# Fitting a nanobody to a helical face of ClpS

A lone phenylalanine stands out among the aliphatic and polar side chains on one helical face of the target, the ATP-dependent Clp protease adapter protein ClpS from Helicobacter. A nanobody (VHH) was modelled against this face and then mutated. All structures and effects described here are computational predictions, and none has been checked by experiment.

Target sequence: MPKQNQIENATETLEKLQEPIRYKVILLNDDYTTQDFVIEILQKVFHKGFEESLNLMLQIHHNGRGMCGIYPYDIAETKAMQVRKMAKEKQFPLRAILEKI

Starting nanobody: QWQLVESGGGLVQAGGSLRLSCTASGRTLRTLASGWYRQTAGNEREWVAFIFLSDSTRYADSVKGRFTISRDNAKNTVYLQMNSLKPEDTAVYYCARVADTPDGEDWEWYWGQGTPVTVSS

Here is the predicted structure of the unmutated complex.
Amino acid sequence: MPKQNQIENATETLEKLQEPIRYKVILLNDDYTTQDFVIEILQKVFHKGFEESLNLMLQIHHNGRGMCGIYPYDIAETKAMQVRKMAKEKQFPLRAILEKI
Amino acid sequence: QWQLVESGGGLVQAGGSLRLSCTASGRTLRTLASGWYRQTAGNEREWVAFIFLSDSTRYADSVKGRFTISRDNAKNTVYLQMNSLKPEDTAVYYCARVADTPDGEDWEWYWGQGTPVTVSS
Repeated sequence: MPKQNQIENATETLEKLQEPIRYKVILLNDDYTTQDFVIEILQKVFHKGFEESLNLMLQIHHNGRGMCGIYPYDIAETKAMQVRKMAKEKQFPLRAILEKI
Repeated sequence: QWQLVESGGGLVQAGGSLRLSCTASGRTLRTLASGWYRQTAGNEREWVAFIFLSDSTRYADSVKGRFTISRDNAKNTVYLQMNSLKPEDTAVYYCARVADTPDGEDWEWYWGQGTPVTVSS
């Protein structure tokens, strides 16, 4: 273990590294992915109810993008990967991206 | 001045059927989704069914298998076929559309005035 001064500095660094770095998971609009599939994604991957999913799908359609949730990196990436996998199975080009908070 | 006009409501015995219609009048706006809501006394409106641009449909659990939403684009009309009606289906039914605003820069919800449905036991 480092000396007292290094221990205090390492403790502060560890506390900062332990703060969750969080990411938005964002769906991007495209001209091919169906509205119903976007709603399915929002319900199954992001656990939103039908009305919240409908409103967010409409927001994605008109604004070009919509934020689906905020998570630590590993969870955010897992959800983005699940979206990409489900979209690929249906041959939709739906994209999910991460943006750091 | 786009107006949505519901029709087809009324009184029906339990187990019976009704077909609601919702016709848009006035200038046509680009419709993104169409649906039906209902409201019982003392409660908030709840969604019932939606139909999307792809003709995909969604139904509330309470009406699945009994209600069918459809549309006729030539008549600018959306229908709700309600079969095997139950007293708990008694409500005022509102059609709803999500459509582009006239300038095309945004979208809004458009609502009918409602049509009452009463299902007697």

Numbering is sequential along each chain, not by an antibody scheme. At the start, the nanobody's CDR2 laid Phe50 and Phe52 against the target's own Phe50 and Leu54, while its Arg58 formed a salt bridge with target Asp36. Leu32 of CDR1 lay on target Leu58 and His61, and CDR3 covered target Leu54, Leu58 and His62. Each variant was made from, and compared with, the best design so far, called the reference. Mutations are always in the nanobody.

## CDR3 beside target His62

Under Asp100Val and Trp107Phe, the interface was predicted to become stronger. Phe107 kept the tryptophan's contacts with target Leu58 and His62 and added Gln59, while Val100 grazed His62 where the aspartate had had no steady partner. The smaller ring may have fitted the helix better, although the two mutations were not separated. This variant became the reference.

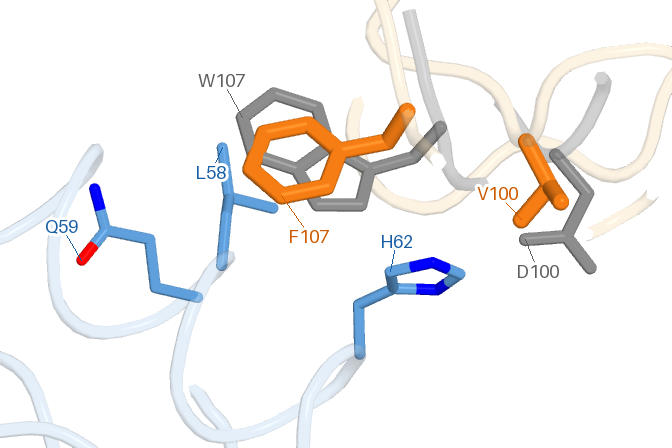
Trp107Phe and Asp100Val, with old side chains in gray, new ones in orange, and target Leu58, Gln59 and His62 in blue. Throughout, dashed lines are the polar contacts of just the one model drawn; the text follows the consensus of the predictions, so the two can differ.

The model indicated that Asp55Gly, Val100Ala, Asp106Thr and Phe107Trp together greatly weakened the interface. The restored tryptophan lay against target His61 and His62, giving up Leu58 and Gln59, and Ala100 no longer reached His62. Position 55 had no steady contact either way. Losing the ring's cover of Leu58 plausibly contributed.

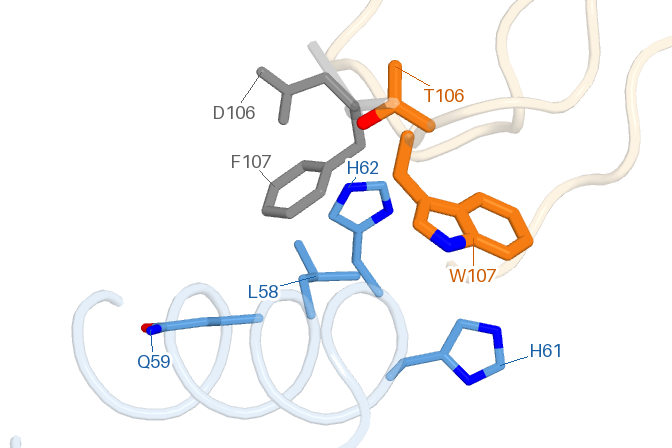
Phe107Trp and Asp106Thr beside target Leu58, Gln59, His61 and His62.

## CDR1, CDR2 and the central patch

The variant with Leu32His, Phe50Thr, Leu53Ile and Asp106Thr showed a large loss of predicted affinity. It could not be placed reliably on the target, so its contacts are unknown. In the reference, binder Leu32 and Phe50 both lay on hydrophobic side chains, a surface that the more polar histidine and threonine would probably suit less well.

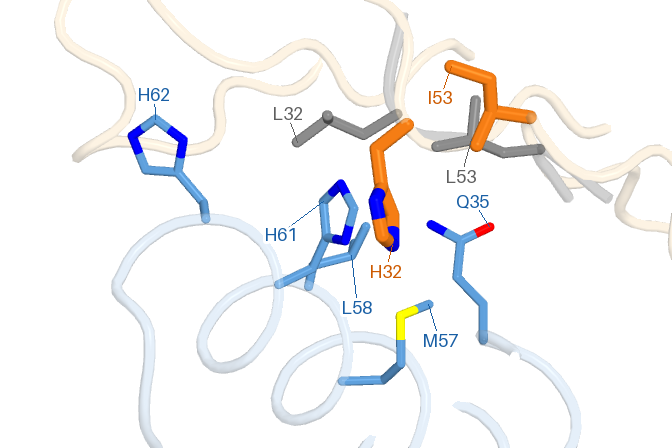
Leu32His and Leu53Ile, overlaid on the reference pose, near target Gln35, Leu58 and His61.

Under Arg58Gln and Trp109Asn, the modelled interface became far weaker, and no dependable binding arrangement emerged. Arg58 had paired with target Asp36, hydrogen-bonded to that residue's backbone and to Gln43, and rested on Ile39 and Phe50. Glutamine lacks arginine's charge and reach, and asparagine offers little to replace Trp109 on target Leu54. Either loss could have mattered.

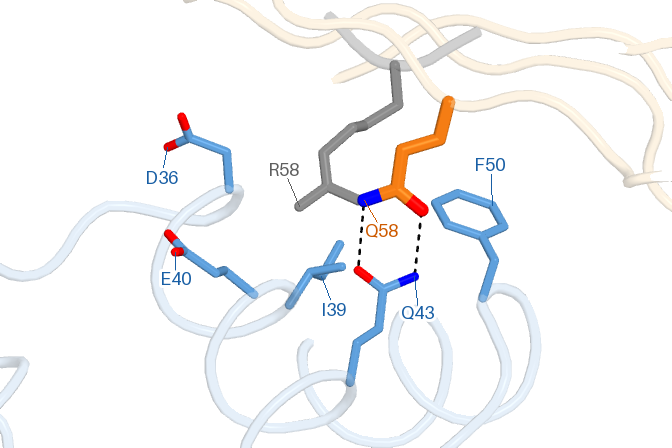
Arg58Gln among target Asp36, Ile39, Glu40, Gln43 and Phe50.

## The edges near target His62 and Asp36

According to the model, Asp106Thr alone weakened the interface. Both side chains only brushed target His62, so the local contact does not explain the result. Further away, binder Leu32 lost its backbone hydrogen bond to target Gln35 and binder Trp47 came off target Glu51, while binder Trp109 gained a bond to target Asn55.

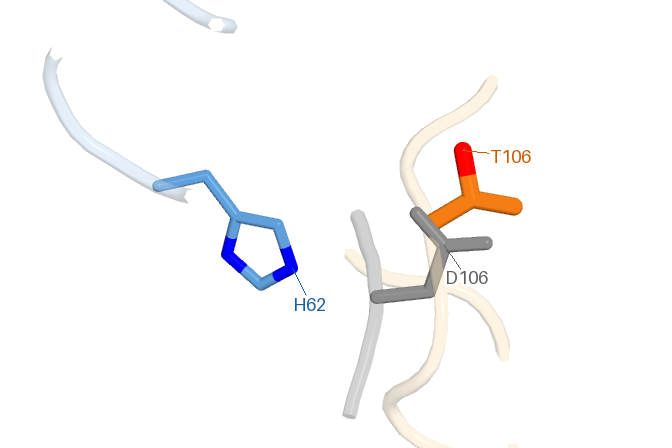
Asp106Thr next to target His62.

The Ser56Gly and Phe107Trp variant lost predicted affinity. Glycine gave up the serine's contact with target Asp36, and tryptophan kept target Leu58 and His62 but missed Gln59. This was consistent with a preference for phenylalanine at 107, though the cost cannot be divided between the mutations.

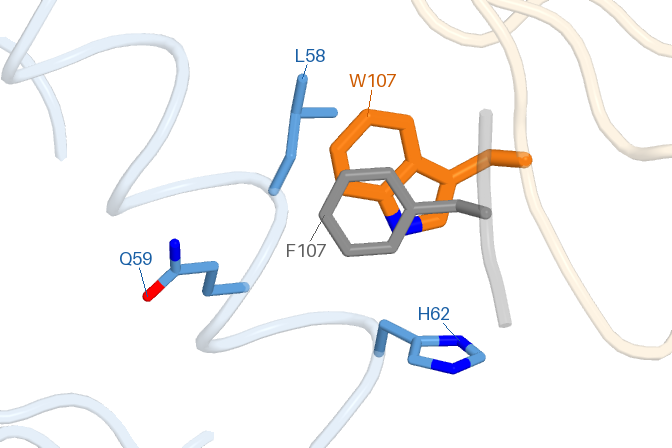
Phe107Trp against target Leu58, Gln59 and His62.

Under Asp106Ser, the interface was expected to weaken. Serine, like aspartate, merely skimmed target His62, and the distant changes resembled those seen with threonine. Aspartate may have helped this reference through its charge or its influence on loop shape.

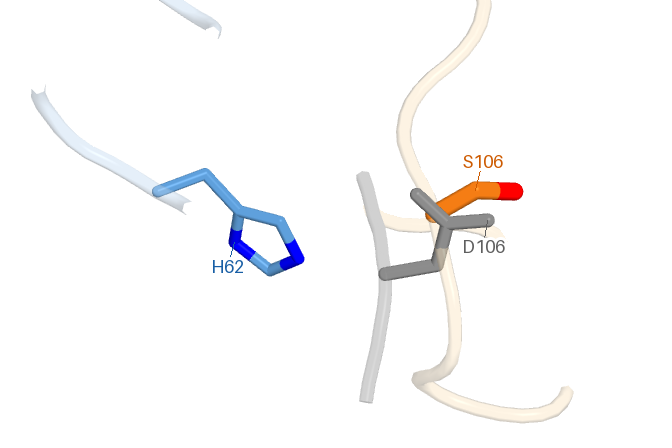
Asp106Ser next to target His62.

## Aromatic side chains along the helices

The model found that Ser56Ile with Phe107Gly weakened the interface severely, leaving the nanobody's position uncertain. Glycine removed the entire ring that had covered target Leu58, Gln59 and His62, and may also have loosened CDR3. Isoleucine put a branched hydrocarbon where serine had met the charged target Asp36.

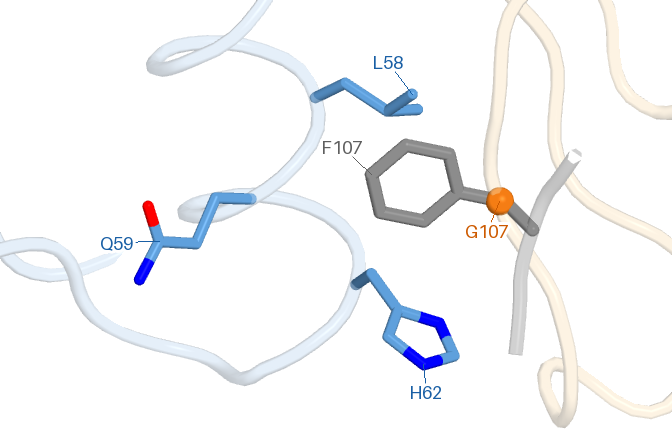
Phe107Gly with target Leu58, Gln59 and His62.

For the variant combining Phe52Tyr, Arg58Tyr, Val100Leu and Phe107Met, predicted affinity fell sharply, and no trustworthy complex was obtained. Phe52 had nestled among target Gln35, Ile39, Phe50, Leu54 and Met57, where an added hydroxyl might be hard to accommodate. Tyrosine at 58 also could not supply the salt bridge to target Asp36.

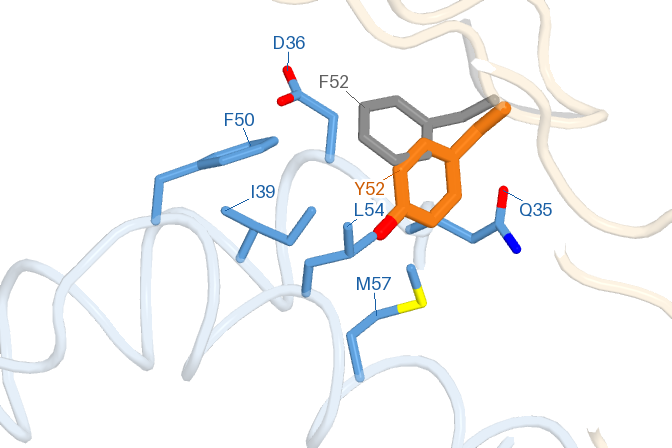
Phe52Tyr, overlaid on the reference pose, among target Gln35, Ile39, Phe50, Leu54 and Met57.

Under Phe50Val alone, the computed interface became much weaker. The binder's ring had spanned target Phe50 and Leu54, whereas valine reached only the former, and neighbouring binder Phe52 lost its own contact with target Phe50. Since valine is also hydrophobic, this position apparently needed the size or flat shape of the ring as well.

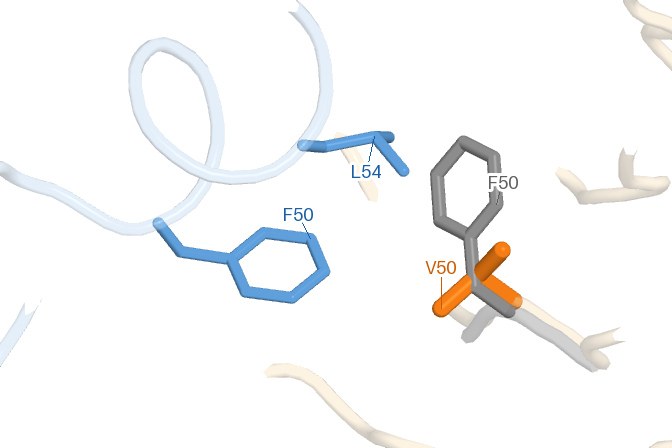
Binder mutation Phe50Val facing target Phe50 and Leu54.

In the model, Leu32Phe, Glu105Ile, Phe107Leu and Trp109Tyr greatly weakened the interface, and the variant had no reliable placement. Glu105 had only grazed target His62, but the other mutations resized side chains resting on target Leu54 or Leu58. Shape may again have mattered more than general hydrophobicity.

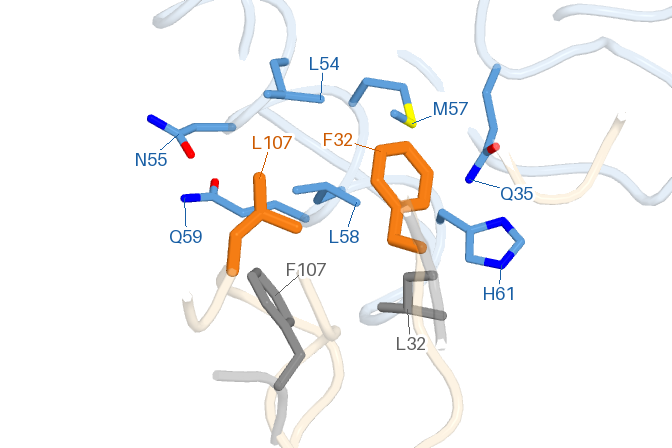
Phe107Leu and Leu32Phe, overlaid on the reference pose, near target Gln35, Leu58, Gln59 and His61.

## CDR3 over target Leu58 and His62

The Asp106His variant brought a loss of predicted affinity. Histidine lacked even the aspartate's faint contact with target His62. As with threonine and serine, binder Leu32 and Trp47 lost contacts and Trp109 gained a hydrogen bond, suggesting that position 106 acted indirectly on how the nanobody sat.

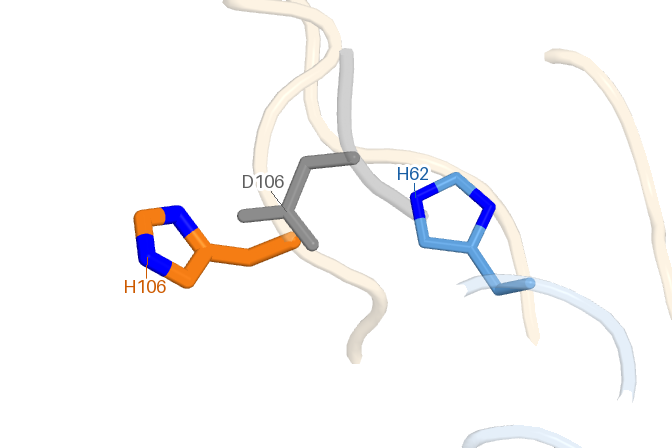
Asp106His near target His62.

Under Val98Ile and Asp106Glu, the predicted interface became weaker. Position 98 still lay on target Leu58 and position 106 still brushed target His62, so the contacts offer no explanation. Each mutation added just one carbon and preserved charge, a reminder that conservative substitutions can carry a cost.

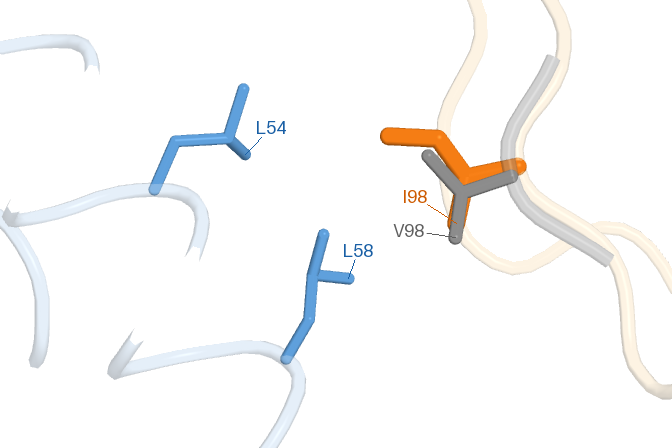
Val98Ile beside target Leu54 and Leu58.

## CDR2 at target Gln35 and Asp36

The model indicated that Ser54Asp greatly strengthened the interface. Serine had scarcely reached target Thr34. Aspartate settled against target Gln35, hydrogen-bonding to it through its own backbone and also accepting a bond from the target's backbone. Gln35 lies at the start of a helix, where exposed backbone NH groups welcome a carboxylate, which probably explains the gain.

Binder Ala33 also met target Leu54. The Leu32 bond to target Gln35 and the Trp47 contact with target Glu51 disappeared here too, so their loss alone is a poor explanation for the results at 106. This variant became the reference.

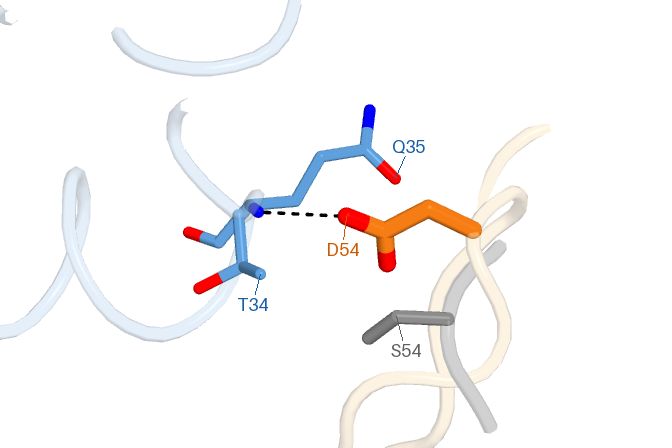
Ser54Asp beside target Thr34 and Gln35.

The Ser56Asn variant suffered a large drop in predicted affinity. In the new reference, Ser56 hydrogen-bonded to both the side chain and the backbone of target Asp36. Asparagine only skimmed target Thr34 and Asp36, and binder Asp54 lost the bond from its backbone to target Gln35. The larger amide seemingly disturbed this close network, even though binder Arg58 regained a salt bridge to Asp36.

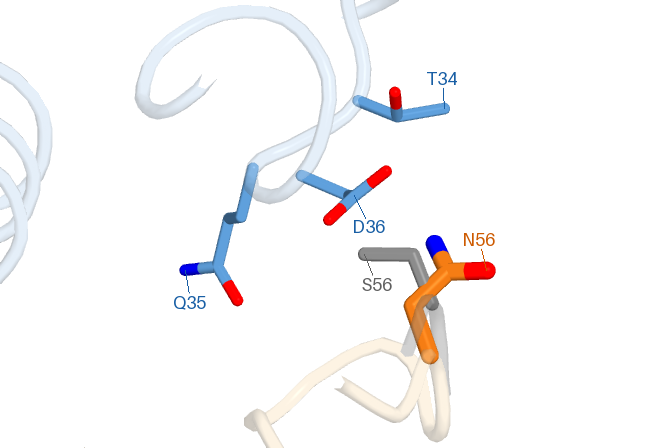
Ser56Asn with target Thr34, Gln35 and Asp36.

## The outer loops and the centre of the site

Under Glu105Ser, the interface was predicted to be neither appreciably stronger nor weaker. Neither side chain held a steady contact with the target, which fits a CDR3 position with little role in the interface. The reference kept its glutamate.

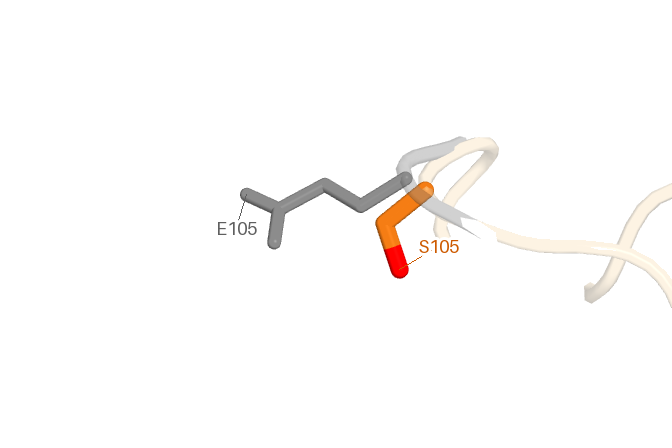
Glu105Ser, with no target residue close enough to be drawn.

By the model's account, Leu32Gly with Phe52Lys weakened the interface drastically, and no binding geometry could be assigned with confidence. Glycine removed the side chain resting on target Leu58. Lysine introduced a charge where Phe52 had met target Ile39, Leu54 and Met57, and burying a charge among such residues is usually costly.

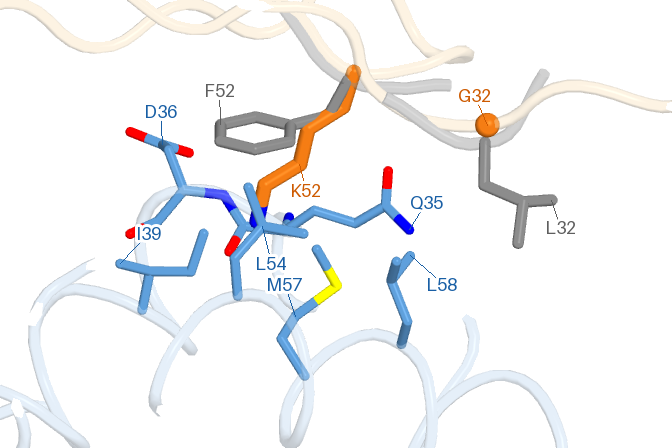
Phe52Lys and Leu32Gly, overlaid on the reference pose, near target Ile39, Leu54, Met57 and Leu58.

The variant with Leu53Glu, Ser56Gly, Val98Ala and Asp106Ser gained predicted affinity. Glu53 kept the backbone bond to target Gln35 and added a hydrogen bond to target His61, which leucine's side chain cannot make. Gly56 gave up the bonds to target Asp36, although binder Arg58 recovered its salt bridge there. Ala98 barely reached target Leu58, where binder Ala33 took over from Leu32, and Ser106 grazed target His62.

The His61 bond is a tempting explanation, but no mutation was isolated. Asp106Ser had been unfavorable alone and Ser56Gly had belonged to an unfavorable pair, so their effects may have been outweighed or changed by context. All four were carried into the new reference.

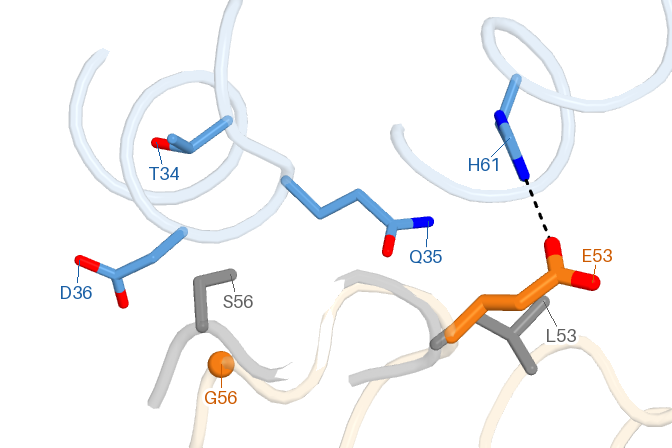
Leu53Glu and Ser56Gly with target Thr34, Gln35, Asp36 and His61.

Under Arg30Asp, Glu53Leu, Glu105Ser and Glu108Gln, the computed interface stayed about as strong, and the reference was retained. Leu53 kept the backbone bond to target Gln35 but lost the bond to His61, while the other positions had faint contacts or none. Unless those mutations compensated, the His61 bond contributed less than it had appeared to.

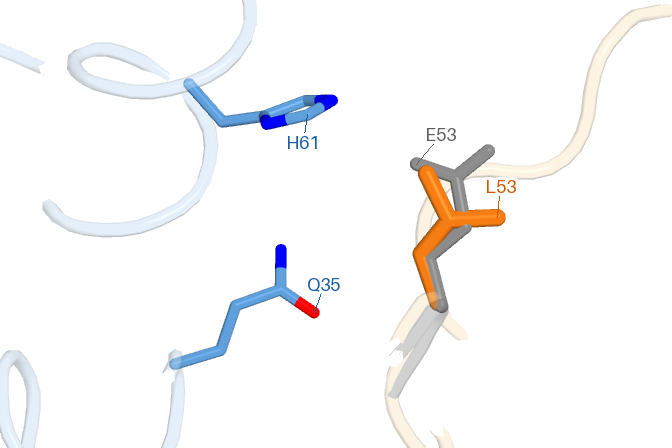
Glu53Leu near target Gln35 and His61.

## The interface as a whole

The best design overall carried Leu53Glu, Ser54Asp, Ser56Gly, Val98Ala, Asp100Val, Asp106Ser and Trp107Phe. Its interface was modelled with confidence and predicted to be far better than that of the starting nanobody.

Final sequence: QWQLVESGGGLVQAGGSLRLSCTASGRTLRTLASGWYRQTAGNEREWVAFIFEDDGTRYADSVKGRFTISRDNAKNTVYLQMNSLKPEDTAVYYCARAAVTPDGESFEWYWGQGTPVTVSS

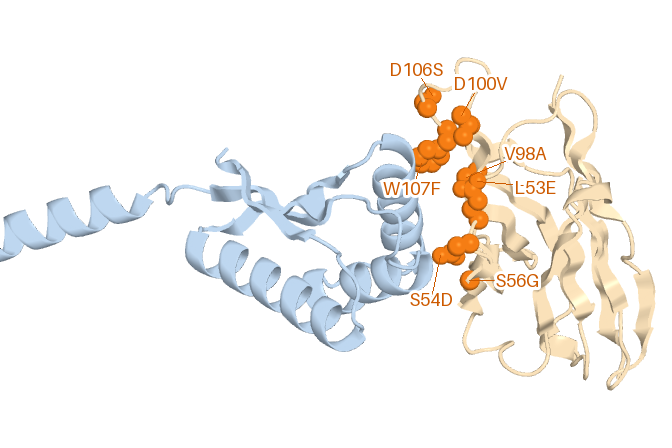
The final complex, with the target in pale blue, the nanobody in pale orange and side chains that differ from the start as orange spheres.

The predictions favor an aromatic centre. Binder Phe50 and Phe52 covered the patch formed by target Ile39, Phe50, Leu54 and Met57, and binder Trp109 spanned target Leu54 and Leu58. Phenylalanine at 107, accompanied by Val100, extended that cover to target Gln59 and His62. Framework Tyr37 and Trp47 met target Glu51 but were never varied.

At the polar edge, the predictions favor aspartate at 54 against the backbone of target Gln35, the clearest single gain. They also support keeping arginine at 58 opposite target Asp36, although it was only replaced alongside other mutations. Binder positions 53 and 105 appeared more tolerant.

They argue against shrinking binder Phe50 to valine or enlarging position 56 to asparagine and, less directly, against putting polar groups at 52 or removing the ring at 107. Even position 106, which hardly met the target, is best judged afresh whenever the rest of the design changes.